Side-chain changes in a minibinder against a STAS domain protein

The target was a STAS domain-containing protein from Sphingomonadales, and the binder was a 92-residue minibinder. All structures and effects on binding described here were predicted by computation, not measured.

Target sequence, possibly one domain of the protein: MANLDLSPSPISEPEVEDRSLQLPVHGSTVTAEDLRVRMVLACDFDGALHIDASRVETVGQAVLQLLVAARAEAREAGHDFEIVNPSAAFVERVQACGLAEAVGLSEEEFPS

Starting binder sequence: GAERRRIEADIIDIKELAAILVRGYEEAAANPGDVAGRNQIISLLRAAIEVLEIQIKVARKSPLEAAKQFVQSAQEIIALNKRLLGELEAMN

Co-folded model of the target and the binder:
């Protein structure tokens, strides 16, 4: 129905940039809170969430926990969640933490 | 070395995040009509518990004293988060 989102602006189409969120170069607790707000806004458009991890040099616990939460929420709602263009640093950190499956990287590493 | 410093940074990070989630819990408890806000905190508490349980298994493989400290801190935070989670779920 209607708009693709609950409280839409009267614009003809969603902004493309709103559907792909860029992780910061250094993911800290402070940036995780800002990122959470932006992820909620991005999900309201169509429920798909693409997280661009191409610039990541460091990622801390808060961002990792946020990504796990967002993926779990997306899966429960039947929405797509994908980490795209993950940097080598992001992959290495996530694998060292044992979290590749929880954030969805293992799915990307095994295309078929 | 670098592994010890990384683990020590992780200990600081999980304690800092736990404090943020306590504040989120306090706000959700004080605003019972904000169902969406409460469910957001529930989701974050569940993810924190899952992540820390996984990382405890990884940390137990390390002989470093910092890894033992991480396990102890993570266990305390898991217990706290499970208590907060139970209280918020009881409000639903």
């Amino acid at each position: 129905m209607a708009n693709l989102d609950l409280s839409p602006s009267p614009i003809s189409e969603p902004e493309v940039e709103d559907r792909s969120l860029q992780l910061p170069v250094h993911g800290s607790t402070v940036t995780a809170e800002d990122l959470r707000v932006r992820m909620v806004l991005a999900c309201d458009f169509d429920g798909a969430l693409h997280i661009d991890a191409s610039r990541v040099e460091t990622v801390g616990q808060a961002v990792l926990q946020l990504l796990v939460a967002a993926r779990a929420e997306a899966r429960e709602a039947g929405h797509d969640f994908e980490i795209v263009n993950p940097s080598a640093a992001f992959v290495e950190r996530v694998q060292a933490c044992g979290l590749a499956e929880a954030v969805g990287l293992s799915e990307e590493e095994f295309p078929s | 070395g670098a592994e010890r410093r990384r683990i020590e940074a992780d200990i600081i990070d999980i304690k800092e995040l736990a404090a943020i989630l306590v504040r989120g819990y306090e706000e959700a408890a004080a605003n019972p009509g904000d169902v969406a806000g409460r469910n957001q905190i529930i989701s974050l508490l569940r993810a924190a518990i899952e992540v820390l349980e996984i990382q405890i298994k990884v940390a137990r493989k390390s002989p470093l004293e910092a890894a033992k400290q991480f396990v102890q801190s993570a266990q305390e935070i898991i217990a706290l988060n499970k208590r907060l989670l139970g209280e918020l779920e009881a409000m639903n």

The site was mostly helical, with a nonpolar patch around target Val68, Ala69 and Leu99, and polar or charged residues including Thr29, Glu33, Gln61, Gln65 and Arg93. The binder met it with helices 1 and 2. Each variant was made from and compared with the template, meaning the best design up to that point.

Variant 1. Asp10Glu, in helix 1, was predicted to be a neutral change. The aspartate had rested against target Gln61 and formed a salt bridge with target Arg93. The longer glutamate gave up the first contact but kept the bridge, suggesting that charge mattered more here than length. The template stayed as it was.

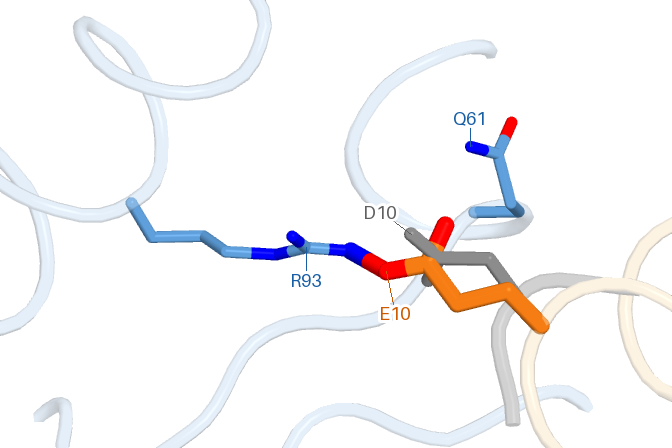
Asp10Glu beside target Gln61 and Arg93, with the old side chain in gray, the new one in orange and target residues in blue. These views use one predicted model apiece and draw its polar contacts as dashes; the text goes by what most predictions agree on, which may be fewer bonds.

Variant 2. The paired helix 2 mutations Ala36Arg and Ile41Arg boosted predicted affinity. Neither original residue had touched the target consistently. The binder's new Arg36 formed a salt bridge with target Asp44, while its Arg41 lay near the like charge of the target's own Arg36. The bridge was a plausible source of the gain, but neither change was tested alone. Both were carried forward.

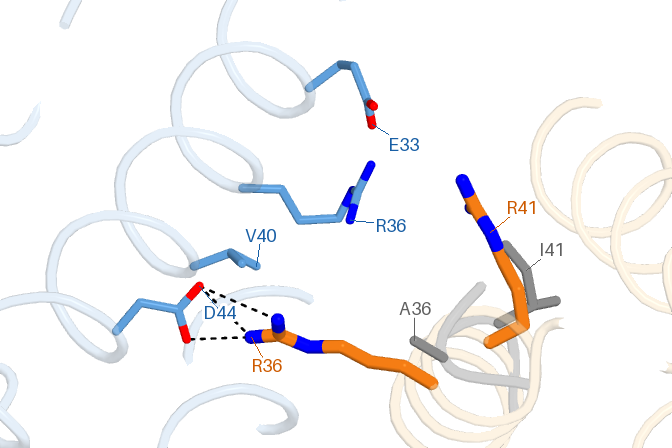
Ala36Arg and Ile41Arg with target Glu33, Arg36, Val40 and Asp44.

Variant 3. When Ile20Asn and Ala47Phe were applied, predicted binding fell sharply. In helix 1, Asn20 touched target Thr29 as isoleucine had. In helix 2, Phe47 kept alanine's contacts with target Val68 and Ala69 and also reached Ala72. The ring may have crowded a close approach between helices, or asparagine may have offered too little nonpolar surface. The two effects could not be separated, and neither change was kept.

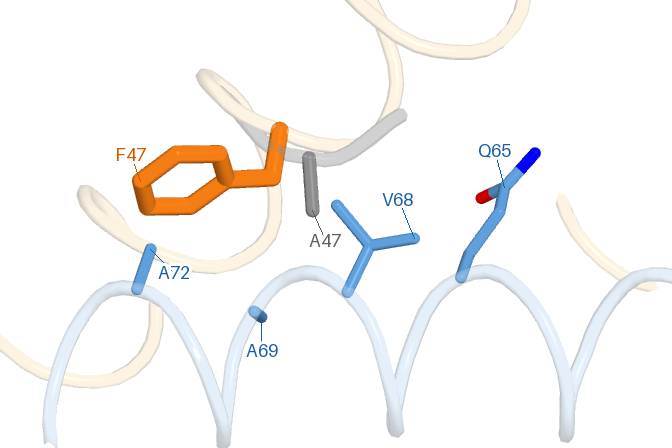
Ala47Phe with target Gln65, Val68, Ala69 and Ala72.

Variant 4. The variant carrying Ile14Thr and Gln55Asn showed essentially unchanged binding in the model. Thr14, in helix 1, still lay against target Gln61. In helix 2, Gln55 had hydrogen-bonded to that same residue and touched target Cys97, whereas the shorter asparagine only grazed these two and Leu99. The hydrogen bond therefore seemed dispensable, at least in this pairing. The template was retained.

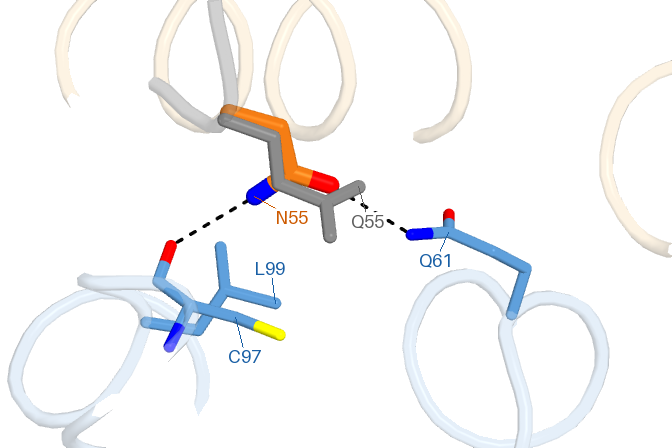
Gln55Asn with target Gln61, Cys97 and Leu99.

Variant 5. The Gln55Val substitution reduced predicted affinity. Valine lay against target Cys97 and Leu99 but could not hydrogen-bond to Gln61. Since the previous variant had lost that bond without evident cost, the penalty may have come from placing a nonpolar, beta-branched side chain beside the target's amide. Glutamine was kept.

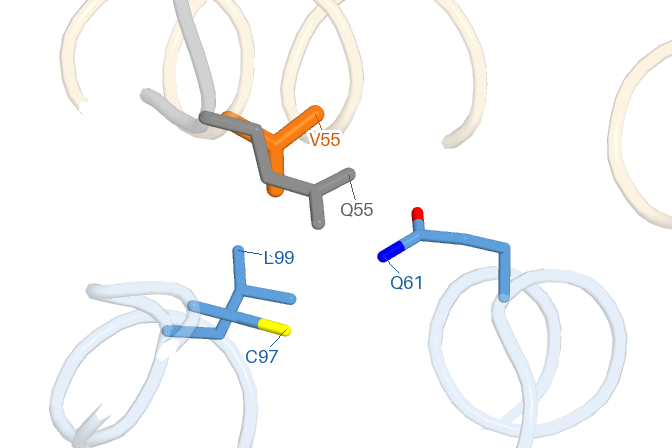
Gln55Val with target Gln61, Cys97 and Leu99.

Variant 6. Arg6Asp, in helix 1, gave what was predicted to be a worse binder. The arginine had sat near target Arg93, so an acid might have seemed a natural way to relieve repulsion. The short aspartate, however, found no lasting partner on the target. The contacts did not explain the loss, and Arg6 remained.

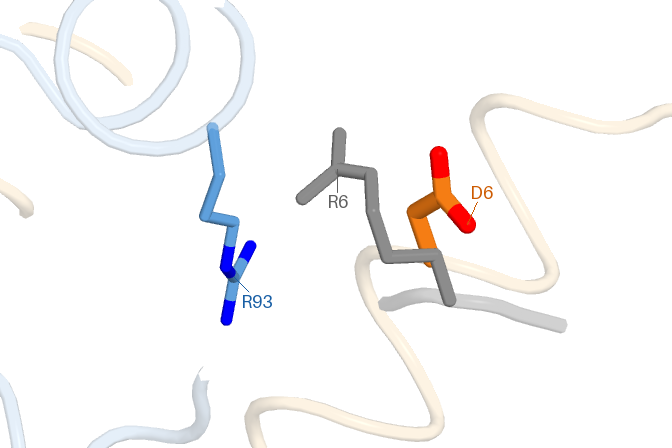
Arg6Asp with target Arg93.

Variant 7. The Ile20Tyr mutation raised computed affinity for the target. Isoleucine had touched target Thr29, whereas tyrosine lay against Ala32 and Glu33 and hydrogen-bonded to the latter. Nearby, binder Glu16 and Leu17 gained contact with target Thr29, and binder Arg41 with target Arg36. A broad ring tipped with a hydroxyl probably suited this surface, where a methyl group adjoined a carboxylate. This variant became the template.

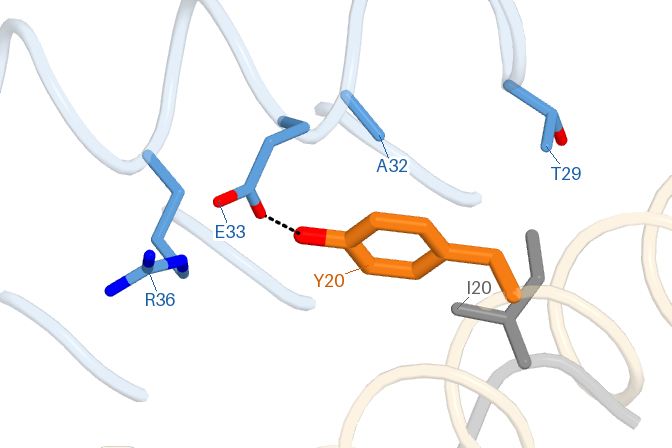
Ile20Tyr with target Thr29, Ala32, Glu33 and Arg36.

Variant 8. With Asp10Ser applied to the binder, predicted binding went down. Serine, small and uncharged, only brushed target Arg93, with which aspartate had formed a salt bridge. Binder Asp13 took up a bridge to that arginine, apparently without making good the loss. Together with the tolerated glutamate, this suggested a preference for an acid at position 10. Asp10 was retained.

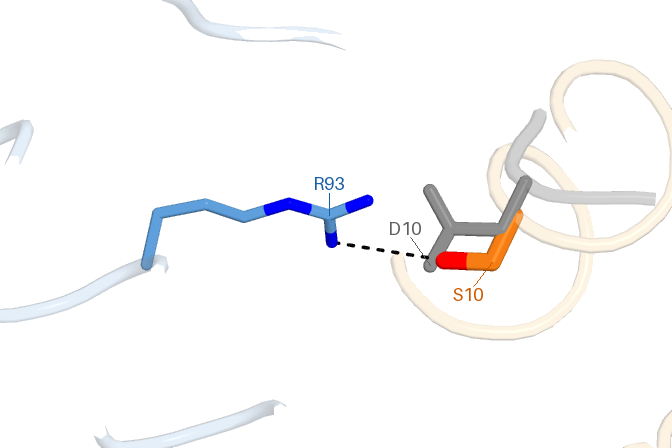
Asp10Ser with target Arg93.

Variant 9. The Gln55Ile variant showed much poorer binding in the model. Like valine, isoleucine exchanged the hydrogen bond to target Gln61 for contact with Cys97 and Leu99. Both side chains are nonpolar and branch close to the backbone, which also makes them less comfortable in a helix, and either property could have contributed. The change was discarded.

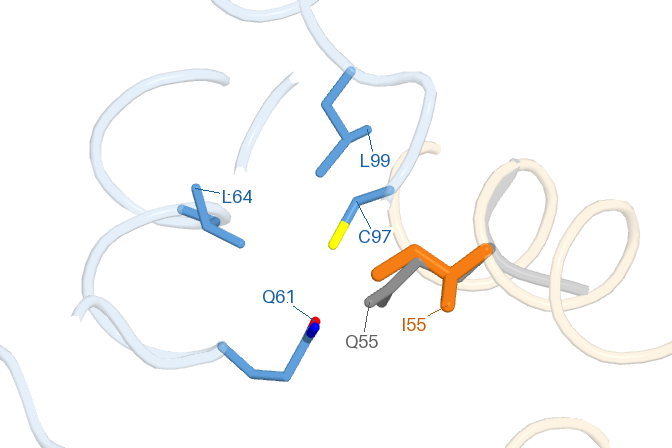
Gln55Ile with target Gln61, Leu64, Cys97 and Leu99.

Variant 10. The Glu16Gln substitution, in helix 1, was neutral with respect to predicted affinity. Glutamine rested against target Thr29 just as the similarly shaped glutamate had, so this contact appeared not to need a negative charge. The template kept Glu16.

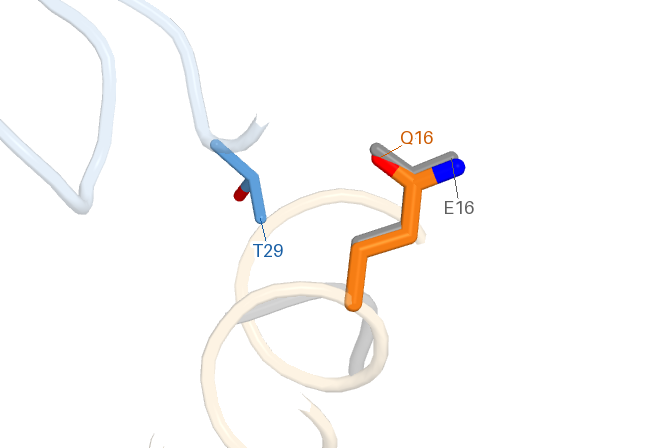
Glu16Gln with target Thr29.

Variant 11. Tyr20Leu was predicted to make a weaker binder. Leucine touched target Thr29, giving up tyrosine's contacts with Ala32 and Glu33, including the hydrogen bond. Binder Glu16 and Leu17 lost touch with Thr29, and binder Arg41 lost a salt bridge that it made with target Glu33 in the template. Tyrosine thus seemed to support neighboring contacts as well as its own, and it was kept.

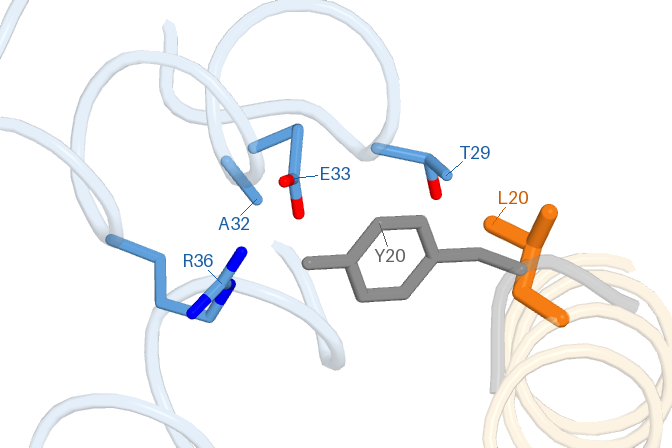
Tyr20Leu with target Thr29, Ala32, Glu33 and Arg36.

Variant 12. The Gln55Arg mutation left computed affinity about the same. Arginine preserved the hydrogen bond to target Gln61 and added contact with Cys97 and Leu99, but brought its charge near target Arg93. These effects may have offset one another. Because arginine touched the same two residues as valine and isoleucine, those contacts were unlikely to be harmful in themselves. The template was unchanged.

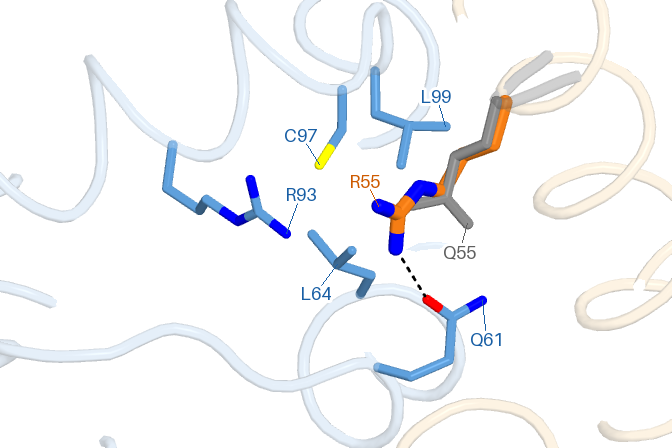
Gln55Arg with target Gln61, Leu64, Arg93, Cys97 and Leu99.

Variant 13. When Leu17Phe and Leu44Arg were introduced together, predicted binding dropped steeply. In helix 1, Leu17 had fitted among target Thr29, Gln61, Ala62 and Gln65, whereas phenylalanine met Gln65 and Leu66. In helix 2, Leu44 had touched target Leu66, whereas arginine met Ala69. The binder shifted on the target, and although it gained a few contacts elsewhere, its Tyr20 lost hold of target Ala32 and Glu33. Added bulk at 17, charge at 44, or both may have displaced it. Neither change was kept.

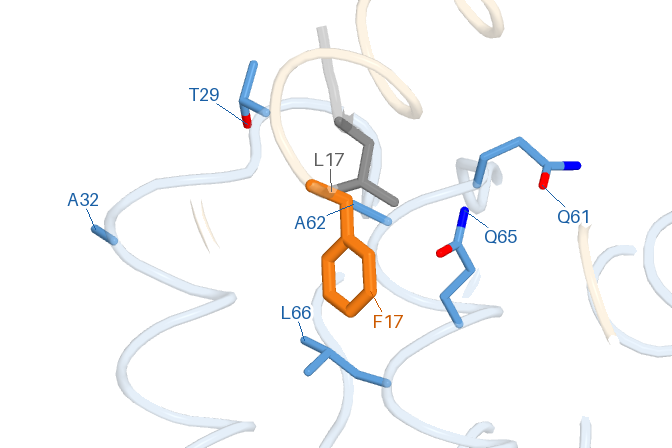
Leu17Phe with target Thr29, Ala32, Gln61, Ala62, Gln65 and Leu66.

Variant 14. The Leu17Asn variant showed little difference in predicted binding. Asparagine stayed against target Gln61 and Ala62, lost leucine's contact with Thr29, and hydrogen-bonded to Gln65. The new bond may have compensated for the reduced packing in this partly polar setting. Leu17 stayed in the template.

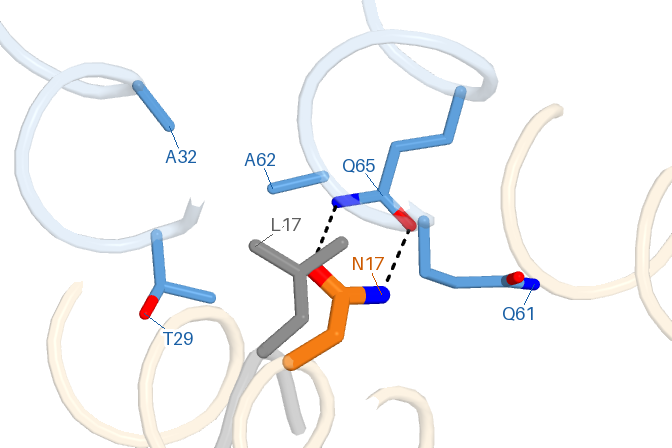
Leu17Asn with target Thr29, Ala32, Gln61, Ala62 and Gln65.

Variant 15. The helix 1 substitutions Asp13Asn and Leu17Val were together neutral for computed affinity. Asn13 kept aspartate's contact with target Gln61 and the hydrogen bond to its backbone. It also added a bond to target Thr29, as did binder Glu16. Val17 retained leucine's partners except target Gln65. Either both changes were harmless or a gain balanced a loss, and neither was carried forward.

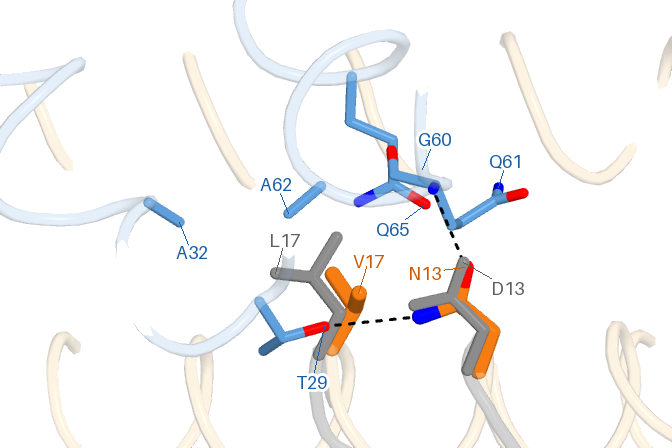
Leu17Val and Asp13Asn with target Thr29, Ala32, Gly60, Gln61, Ala62 and Gln65.

Variant 16. Arg41Asp with Gln55Lys was predicted to give a far worse binder. Asp41 formed a salt bridge with target Arg36 in place of arginine's bridge to Glu33. Lys55 still hydrogen-bonded to target Gln61 and touched Cys97, but lay near the like charge of Arg93. Binder Asp13 lost its bond to the target backbone, and Glu16 and Leu17 parted from target Thr29. This loosening of helix 1 may have mattered, though it could not be assigned to either change. The template stood.

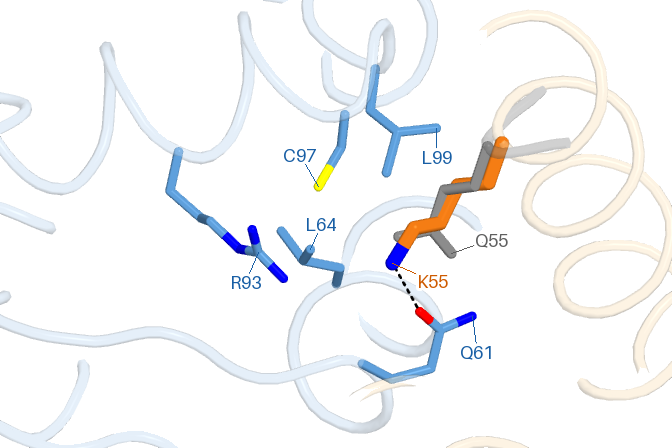
Gln55Lys with target Gln61, Leu64, Arg93, Cys97 and Leu99.

The best design overall was variant 7, which carried Ile20Tyr, Ala36Arg and Ile41Arg and was predicted to bind far better than the starting design. Its interface was modelled with confidence.

Final binder sequence: GAERRRIEADIIDIKELAAYLVRGYEEAAANPGDVRGRNQRISLLRAAIEVLEIQIKVARKSPLEAAKQFVQSAQEIIALNKRLLGELEAMN

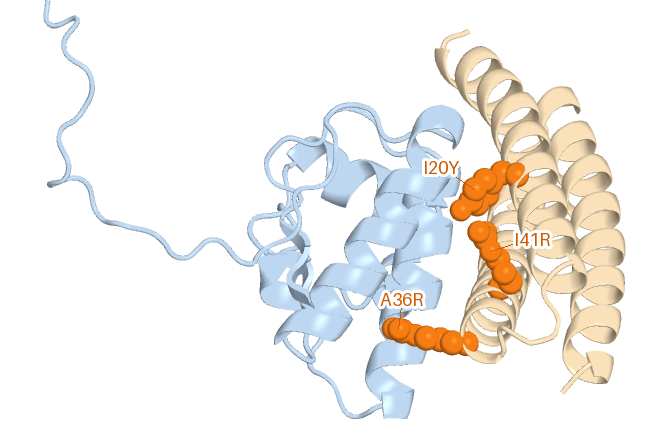
The final complex, with the target in pale blue, the binder in pale orange and the side chains changed by Ile20Tyr, Ala36Arg and Ile41Arg as orange spheres.

On binder helix 1, the predictions favored tyrosine at position 20, against target Ala32 and Glu33, and an acid at 10, opposite target Arg93. They also preferred arginine to aspartate at 6, for no evident reason. Positions 13, 14, 16 and 17 covered the region of target Thr29 and Gln61 and accepted the similar or smaller side chains tried there.

On helix 2, the predictions favored arginines at 36 and 41 as a pair, within reach of target Asp44 and Glu33, and a polar residue such as glutamine or arginine at 55. Binder Leu44, Ala47, Val51 and Ile54 supplied nonpolar packing, while Gln40 and Ser43 hydrogen-bonded to target Arg36 and Glu73, although none of these was varied alone. The predictions argued against valine or isoleucine at 55, serine at 10, and an aliphatic residue in place of Tyr20. They also strongly disfavored Ile20Asn with Ala47Phe, Leu17Phe with Leu44Arg, and Arg41Asp with Gln55Lys, each judged only as a pair.